# A helical minibinder on the surface of a HEPN family nuclease

The binder covers a largely helical surface on its target, a HEPN family nuclease from Weeksellaceae. Aromatic and aliphatic side chains run across this surface, interspersed with polar and charged groups. Two helices of the 72-residue minibinder lie against it. Nothing here has been measured: structures and effects on binding are all computed predictions.

Target sequence: MEYKNFDIDFIERTLSIIQQYDELHLDNRKYEVTLMINSLLGIIVFPKEKNISYIPNDKINESLNESIGLTQSDINPKIKTVKELINKLRNSISHFDFETKSNTITSEIEKIIFYDKNIYVADFHIKELKLFIEYIASNTINNIKLYK

Starting binder sequence: HPLSPEEQERERRKKREIDRLLEEHNRLSNRLAALLRRVRDGRGNERVFRRMEEIQDQMARVLARMARVQEQ

Modelled complex:
Amino acid sequence: MEYKNFDIDFIERTLSIIQQYDELHLDNRKYEVTLMINSLLGIIVFPKEKNISYIPNDKINESLNESIGLTQSDINPKIKTVKELINKLRNSISHFDFETKSNTITSEIEKIIFYDKNIYVADFHIKELKLFIEYIASNTINNIKLYK
Amino acid sequence: HPLSPEEQERERRKKREIDRLLEEHNRLSNRLAALLRRVRDGRGNERVFRRMEEIQDQMARVLARMARVQEQ
Repeated sequence: MEYKNFDIDFIERTLSIIQQYDELHLDNRKYEVTLMINSLLGIIVFPKEKNISYIPNDKINESLNESIGLTQSDINPKIKTVKELINKLRNSISHFDFETKSNTITSEIEKIIFYDKNIYVADFHIKELKLFIEYIASNTINNIKLYK
Repeated sequence: HPLSPEEQERERRKKREIDRLLEEHNRLSNRLAALLRRVRDGRGNERVFRRMEEIQDQMARVLARMARVQEQ
């Protein structure tokens, strides 16, 4: 057995959990950040250990960023494709090589900055990290459905 | 427009229960992440995947309970 669509089911449940969490309108940025980071990890490494082959390989440019909704986030310009970005994010998250940055006025966590072996990868505004997760998840699901 | 003493106590109880459930949800999320790291390291198997599914089910149930508490 492969997992009888377990990979699609796991990713869909991940998105459902994010949506459920959002609907509660909880006021805890630390736990929200934890959920987003762990959700991203689950989308890019589960269910096949090497799910990277189904991850979109779009070129990173202004058109892609606009279509996802990335307006307050930044990606290291040396990273040219989404697949390359995901590889570096996987390493970053797996080795806890990221930090949070708070808004200087409100003191609330506003951005997450990712590094891979101390080399800058990307910074995501928290709201935009959710949009990025949704983009990766939906495209990965589509690719799995096309090739299974 | 202040709440009555009884309404204030109800809201405090709801907040404490939400905080407790949120802490449980966060703990489950971190346990799931630990299993995901095992999968990344090539140590995934059917038992690990079943456990991950069970944790996701638990997380969803905790969130559902939070929703019911908010409606009290």

Each step makes one mutation in the binder and compares the result with the parent, the best design up to that point.

## The facing sides of the two helices

Step 1, Leu36Ala, is predicted to stabilize the complex. On the binder's first helix, leucine touches the target's Phe10, Leu41, Gly42, Val45 and Phe46, whereas alanine reaches only Leu41. Elsewhere, the backbone of binder Glu46 gains a hydrogen bond to target Tyr3. The leucine may crowd this patch, with a methyl group allowing a better fit. Ala36 is carried forward.

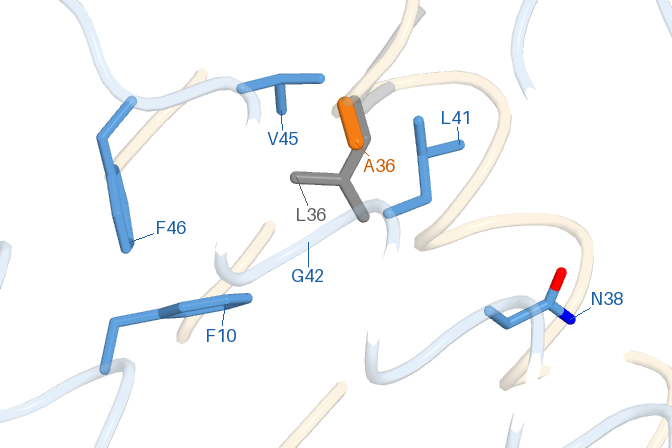
Leu36Ala beside target Phe10, Leu41, Gly42, Val45 and Phe46, with the old side chain gray, the new one orange and target residues blue. Throughout, dashed lines are the polar contacts of just the one model drawn; the text follows the consensus of the predictions, so the two can differ.

Step 2, Ala60Met, is expected to reduce affinity sharply. Ala60, on the second helix, hydrogen-bonds through its backbone to target Gln20. With methionine, the binder cannot be placed reliably on the target. A backbone lying this close probably leaves little room for a long side chain, and alanine stays.

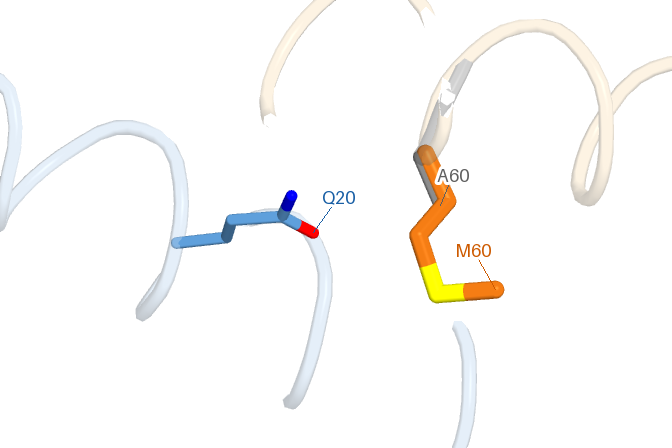
Ala60Met overlaid on the parent's pose, near target Gln20.

In step 3, Ala33Asp gives a design predicted to bind far more weakly. Ala33 of the first helix rests against target Asn38, and the variant has no dependable bound arrangement. Burying a larger, charged group is a plausible cause, since a carboxylate gives up its water reluctantly. The parent is retained.

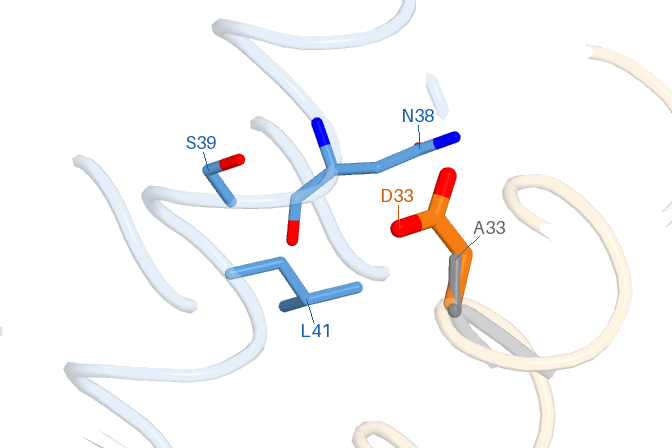
Ala33Asp overlaid on the parent's pose, with target Asn38, Ser39 and Leu41.

Step 4, Leu63Phe, is far inferior by the score. At this second-helix position, both side chains meet target Ile17, Gln20, Tyr21 and Leu24. The losses fall on the first helix: binder Leu22 and His25 leave target Tyr21, and His25 also leaves target Leu35. The rigid ring may disturb its neighbors while keeping its own partners. Leu63 remains.

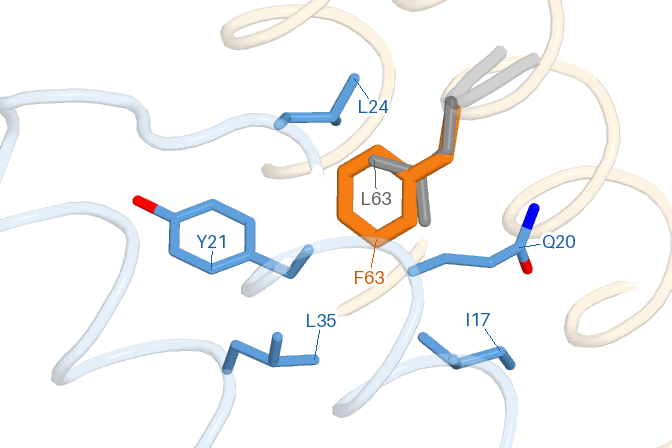
Leu63Phe among target Ile17, Gln20, Tyr21, Leu24 and Leu35.

## Around the target's Leu35 and Asn38

Step 5, Ser29Asp, is expected to enhance affinity. On the first helix, serine hydrogen-bonds to target Asn38 through both backbone and side chain. Aspartate keeps a side-chain bond, lies against Asn38 and target Leu35, and bonds to the Leu35 backbone. Binder Glu23 also meets target Tyr31, although binder Leu22 and His25 lose target Tyr21, and binder Leu63 loses target Leu24. The short carboxylate seems to fill this site better while still finding a hydrogen-bond donor. Asp29 joins Ala36 in the parent.

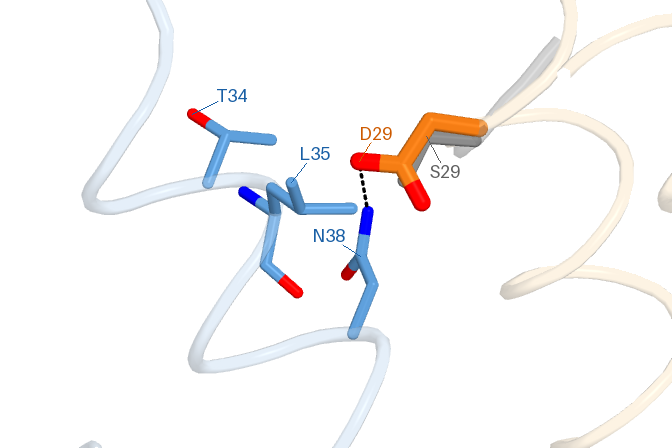
Ser29Asp with target Thr34, Leu35 and Asn38.

Step 6, Ala60Leu, is predicted to destabilize the complex severely. The backbone bond to target Gln20 is gone, and the binder sits differently, with Leu60 against target Ile37, Asn38 and Phe96. These new contacts therefore reflect a displaced binder. Together with the methionine result, this suggests that the original arrangement cannot accommodate bulk at position 60. Alanine is kept.

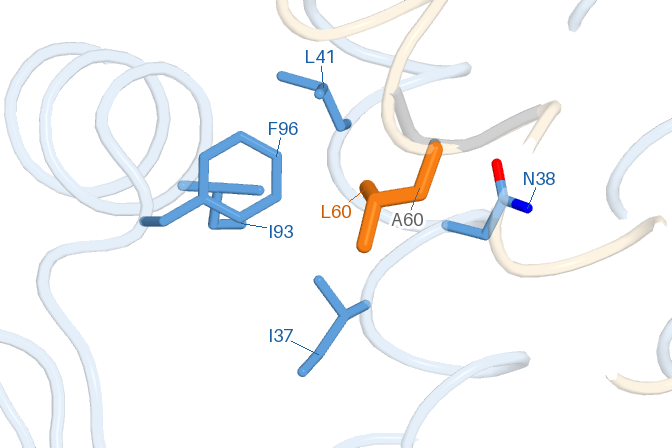
Ala60Leu with the parent overlaid on the variant's pose, near target Ile37, Asn38 and Phe96.

With His25Phe, in step 7, the design is predicted to bind more tightly. Histidine on the first helix touches only target Leu35, while phenylalanine spans Leu35 and Ile17. A nonpolar ring plausibly suits these aliphatic partners better than an imidazole does. Farther off, binder Asp19 and Gln56 gain hydrogen bonds to target Asn28 and Arg13, respectively, and binder Leu22 shifts from target Leu26 to Asn28. Phe25 is carried forward.

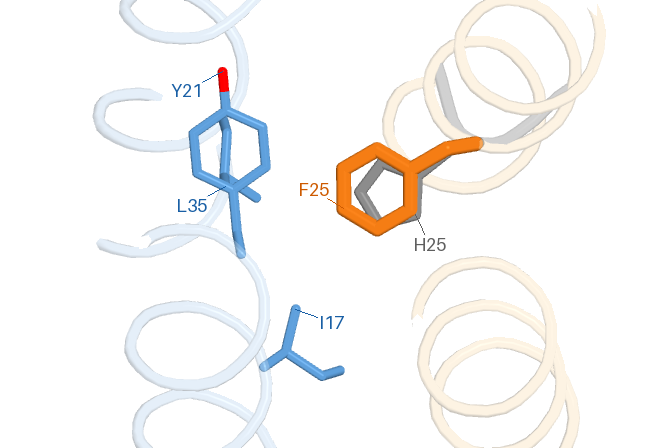
His25Phe beside target Ile17, Tyr21 and Leu35.

## The connecting loop and the charged flanks

Step 8, Gly44Ser, leaves predicted affinity about the same. The position lies in the loop between the binder's helices, and neither residue makes lasting contact with the target, which may explain the indifference. The parent keeps glycine.

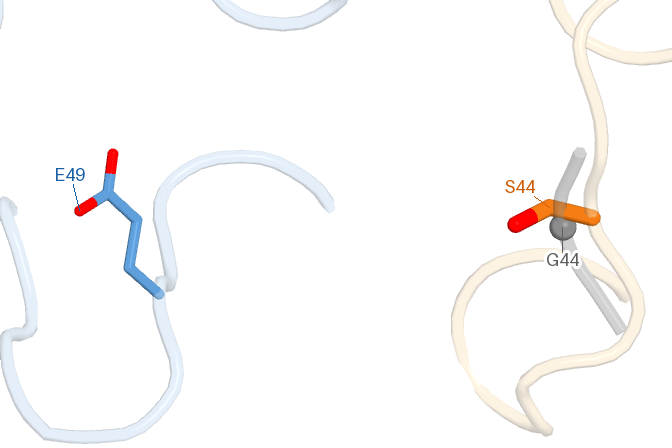
Gly44Ser shown with target Glu49.

Step 9, Glu53Gln, is roughly level with the parent by the score. Both residues lean from the second helix onto target Phe6 and Arg13, but the salt bridge to Arg13 gives way to a hydrogen bond from the binder's backbone. The bonds from binder Asp19 to target Asn28 and from binder Gln56 to Arg13 also lapse. The charge appears dispensable when packing is preserved. The mutation is not adopted.

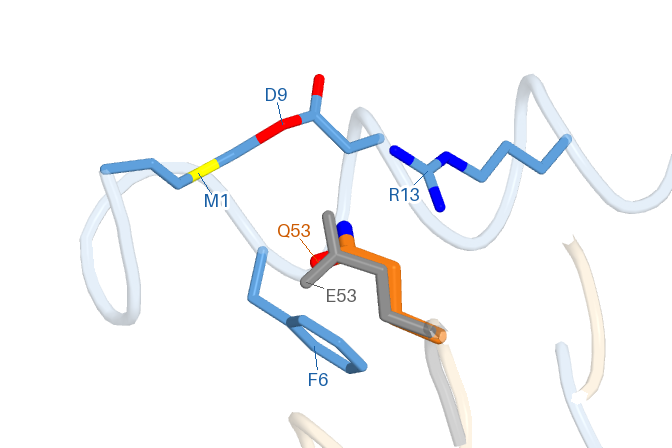
Glu53Gln with target Phe6, Asp9 and Arg13.

Step 10, Arg37Leu, is expected to have little effect on affinity. Arginine on the first helix lies along target Leu41 and Phe96 and hydrogen-bonds to the backbone of target Ile93 and Ser94. Leucine simply touches Leu41 and Ser94, and binder Asp19 again loses target Asn28. Arginine's bonds may bring little net benefit because water competes for the same groups. The parent is unchanged.

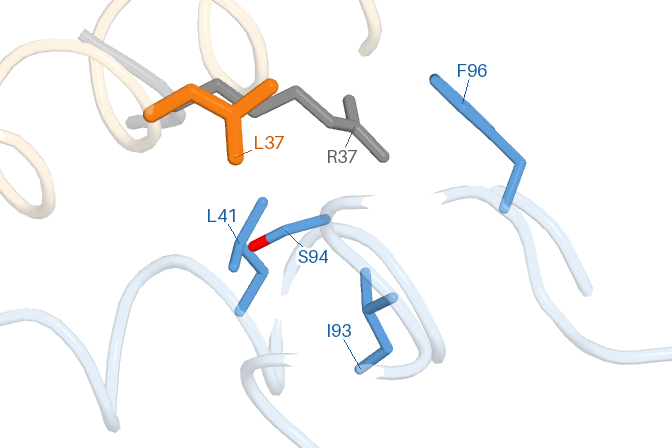
Arg37Leu beside target Leu41, Ile93, Ser94 and Phe96.

## Polar contacts along the first helix

In step 11, Asp29Glu yields what is expected to be a much weaker binder. Glutamate still touches target Leu35 but loses aspartate's packing and hydrogen bond with target Asn38. Binder Glu23 also loses its salt bridge to target Lys30, and binder Asp19 and Leu22 leave target Asn28. Since the charge is the same, the extra methylene probably carries the carboxylate past a partner that both serine and aspartate can engage. Asp29 stays.

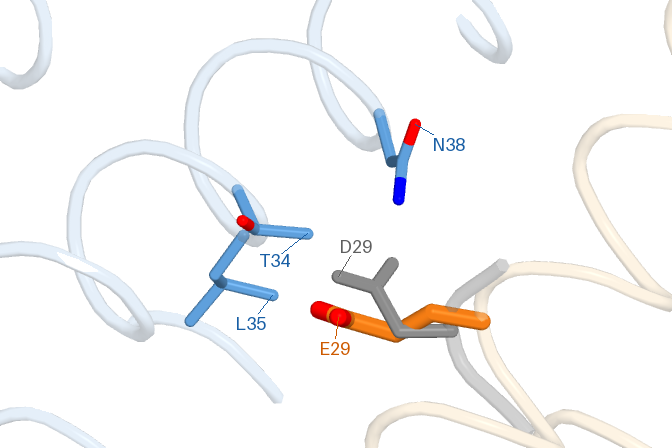
Asp29Glu with target Thr34, Leu35 and Asn38.

Step 12, Asp19Ser, is predicted to destabilize the complex greatly. Aspartate hydrogen-bonds to Asn28 in a target loop, while the shorter serine finds no regular partner. Yet that bond also disappears in steps 9 and 10 at no evident cost, so the contacts do not explain this result. The negative charge itself may matter. Asp19 is retained.

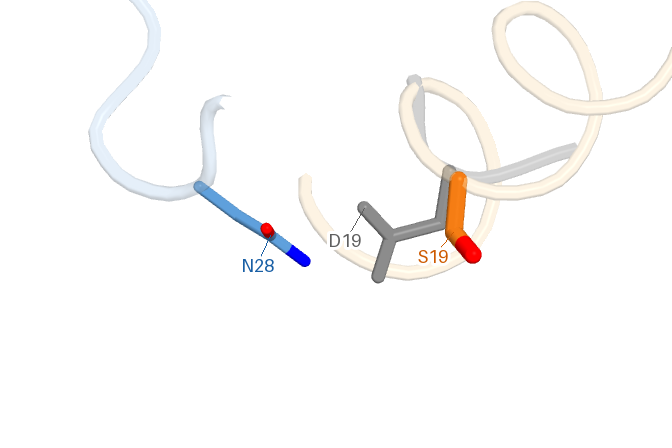
Asp19Ser near target Asn28.

After Arg40Leu, in step 13, the design is predicted to bind about as tightly as before. Leucine keeps arginine's contacts with target Val45 and Arg90 and touches target Ser94, but forfeits hydrogen bonds to Asn91 and Ser94. It also removes a positive charge from beside target Lys48, so relief of repulsion may offset the lost bonds. The parent keeps Arg40.

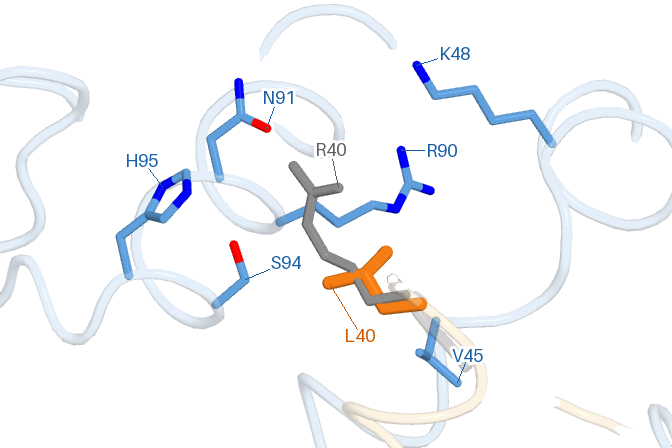
Arg40Leu among target Val45, Lys48, Arg90, Asn91 and Ser94.

## From the target's Ile17 to its amino terminus

Step 14, Phe25Tyr, is expected to reduce affinity greatly. Phenylalanine sits against target Ile17 and Leu35, but the tyrosine variant yields no trustworthy model of the complex. The added hydroxyl may lack either room or a hydrogen-bond partner in these nonpolar surroundings. Phe25 remains.

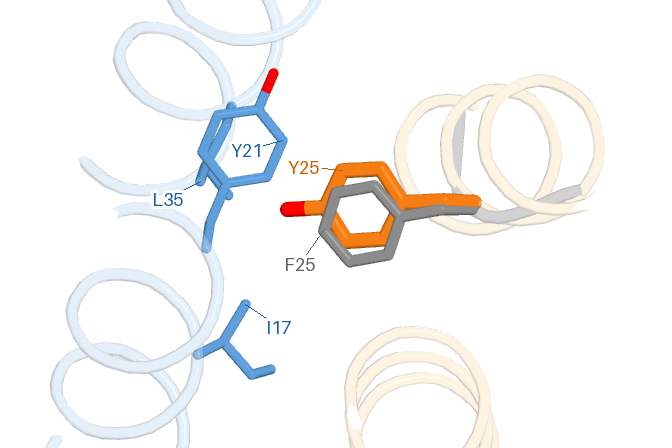
Phe25Tyr with target Ile17, Tyr21 and Leu35.

Step 15, Leu63Ser, produces a design predicted to bind much more weakly. Leucine nestles among target Ile17, Gln20, Tyr21 and Leu24, and with serine the binder's placement becomes uncertain. A small polar residue presumably leaves this patch uncovered. Taken with the phenylalanine result, this suggests that shape matters here as well as hydrophobicity. Leucine is kept.

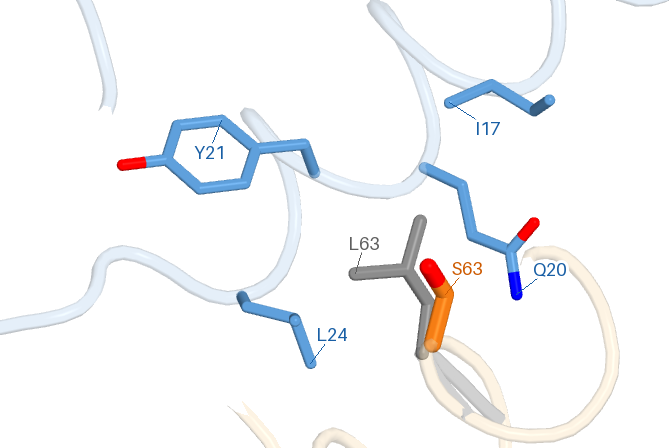
Leu63Ser overlaid on the parent's pose, with target Ile17, Gln20, Tyr21 and Leu24.

Step 16, Glu46Asp, makes no appreciable difference by the score. Glutamate, near the start of the second helix, touches target Tyr3, whereas the shorter aspartate has no persistent contact. This peripheral interaction appears to contribute little, and the mutation is not carried forward.

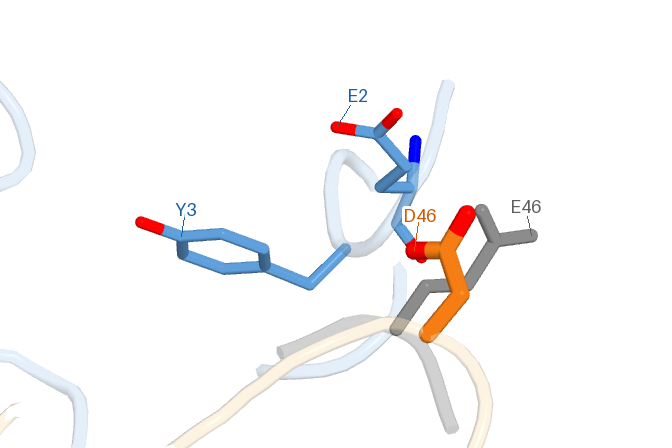
Glu46Asp beside target Glu2 and Tyr3.

## The interface as a whole

The best design overall is His25Phe+Ser29Asp+Leu36Ala. It is predicted to bind far more tightly than the starting binder, and its interface is modelled with confidence.

Final binder sequence: HPLSPEEQERERRKKREIDRLLEEFNRLDNRLAALARRVRDGRGNERVFRRMEEIQDQMARVLARMARVQEQ

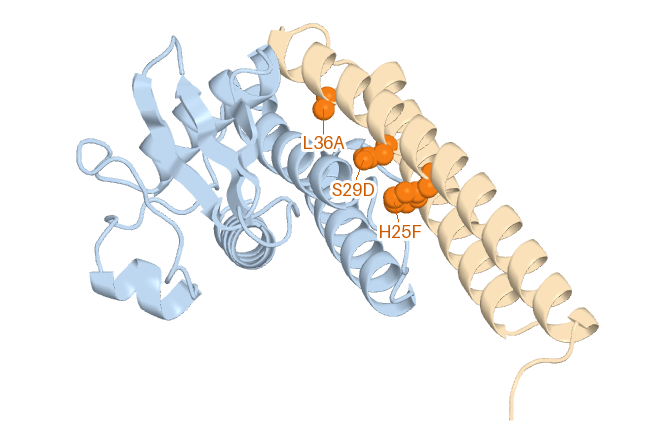
The whole final complex, with the target pale blue, the binder pale orange and the side chains of His25Phe+Ser29Asp+Leu36Ala as orange spheres.

The predictions favor nonpolar side chains of closely matched size around the target's Ile17: phenylalanine at binder position 25, reaching across to target Leu35, and leucine at 63. They favor aspartate at 29, hydrogen-bonded to target Asn38, and at 19, where the reason is less clear. Alanine is preferred at 33, 36 and 60, where the helices appear to approach the target closely. Binder Phe49, Met52 and Gln56 cover the target's aromatic patch of Phe6, Phe10 and Phe46, although no step tests their importance.

The computed results argue against bulk at 36 or 60, a carboxylate at 33, a longer acid at 29, serine at 19, a more polar ring at 25, and either phenylalanine or serine at 63. Binder positions 37, 40, 44, 46 and 53 each tolerate the one substitution tried, so the predictions allow more freedom on the flanks than in the closely fitted center.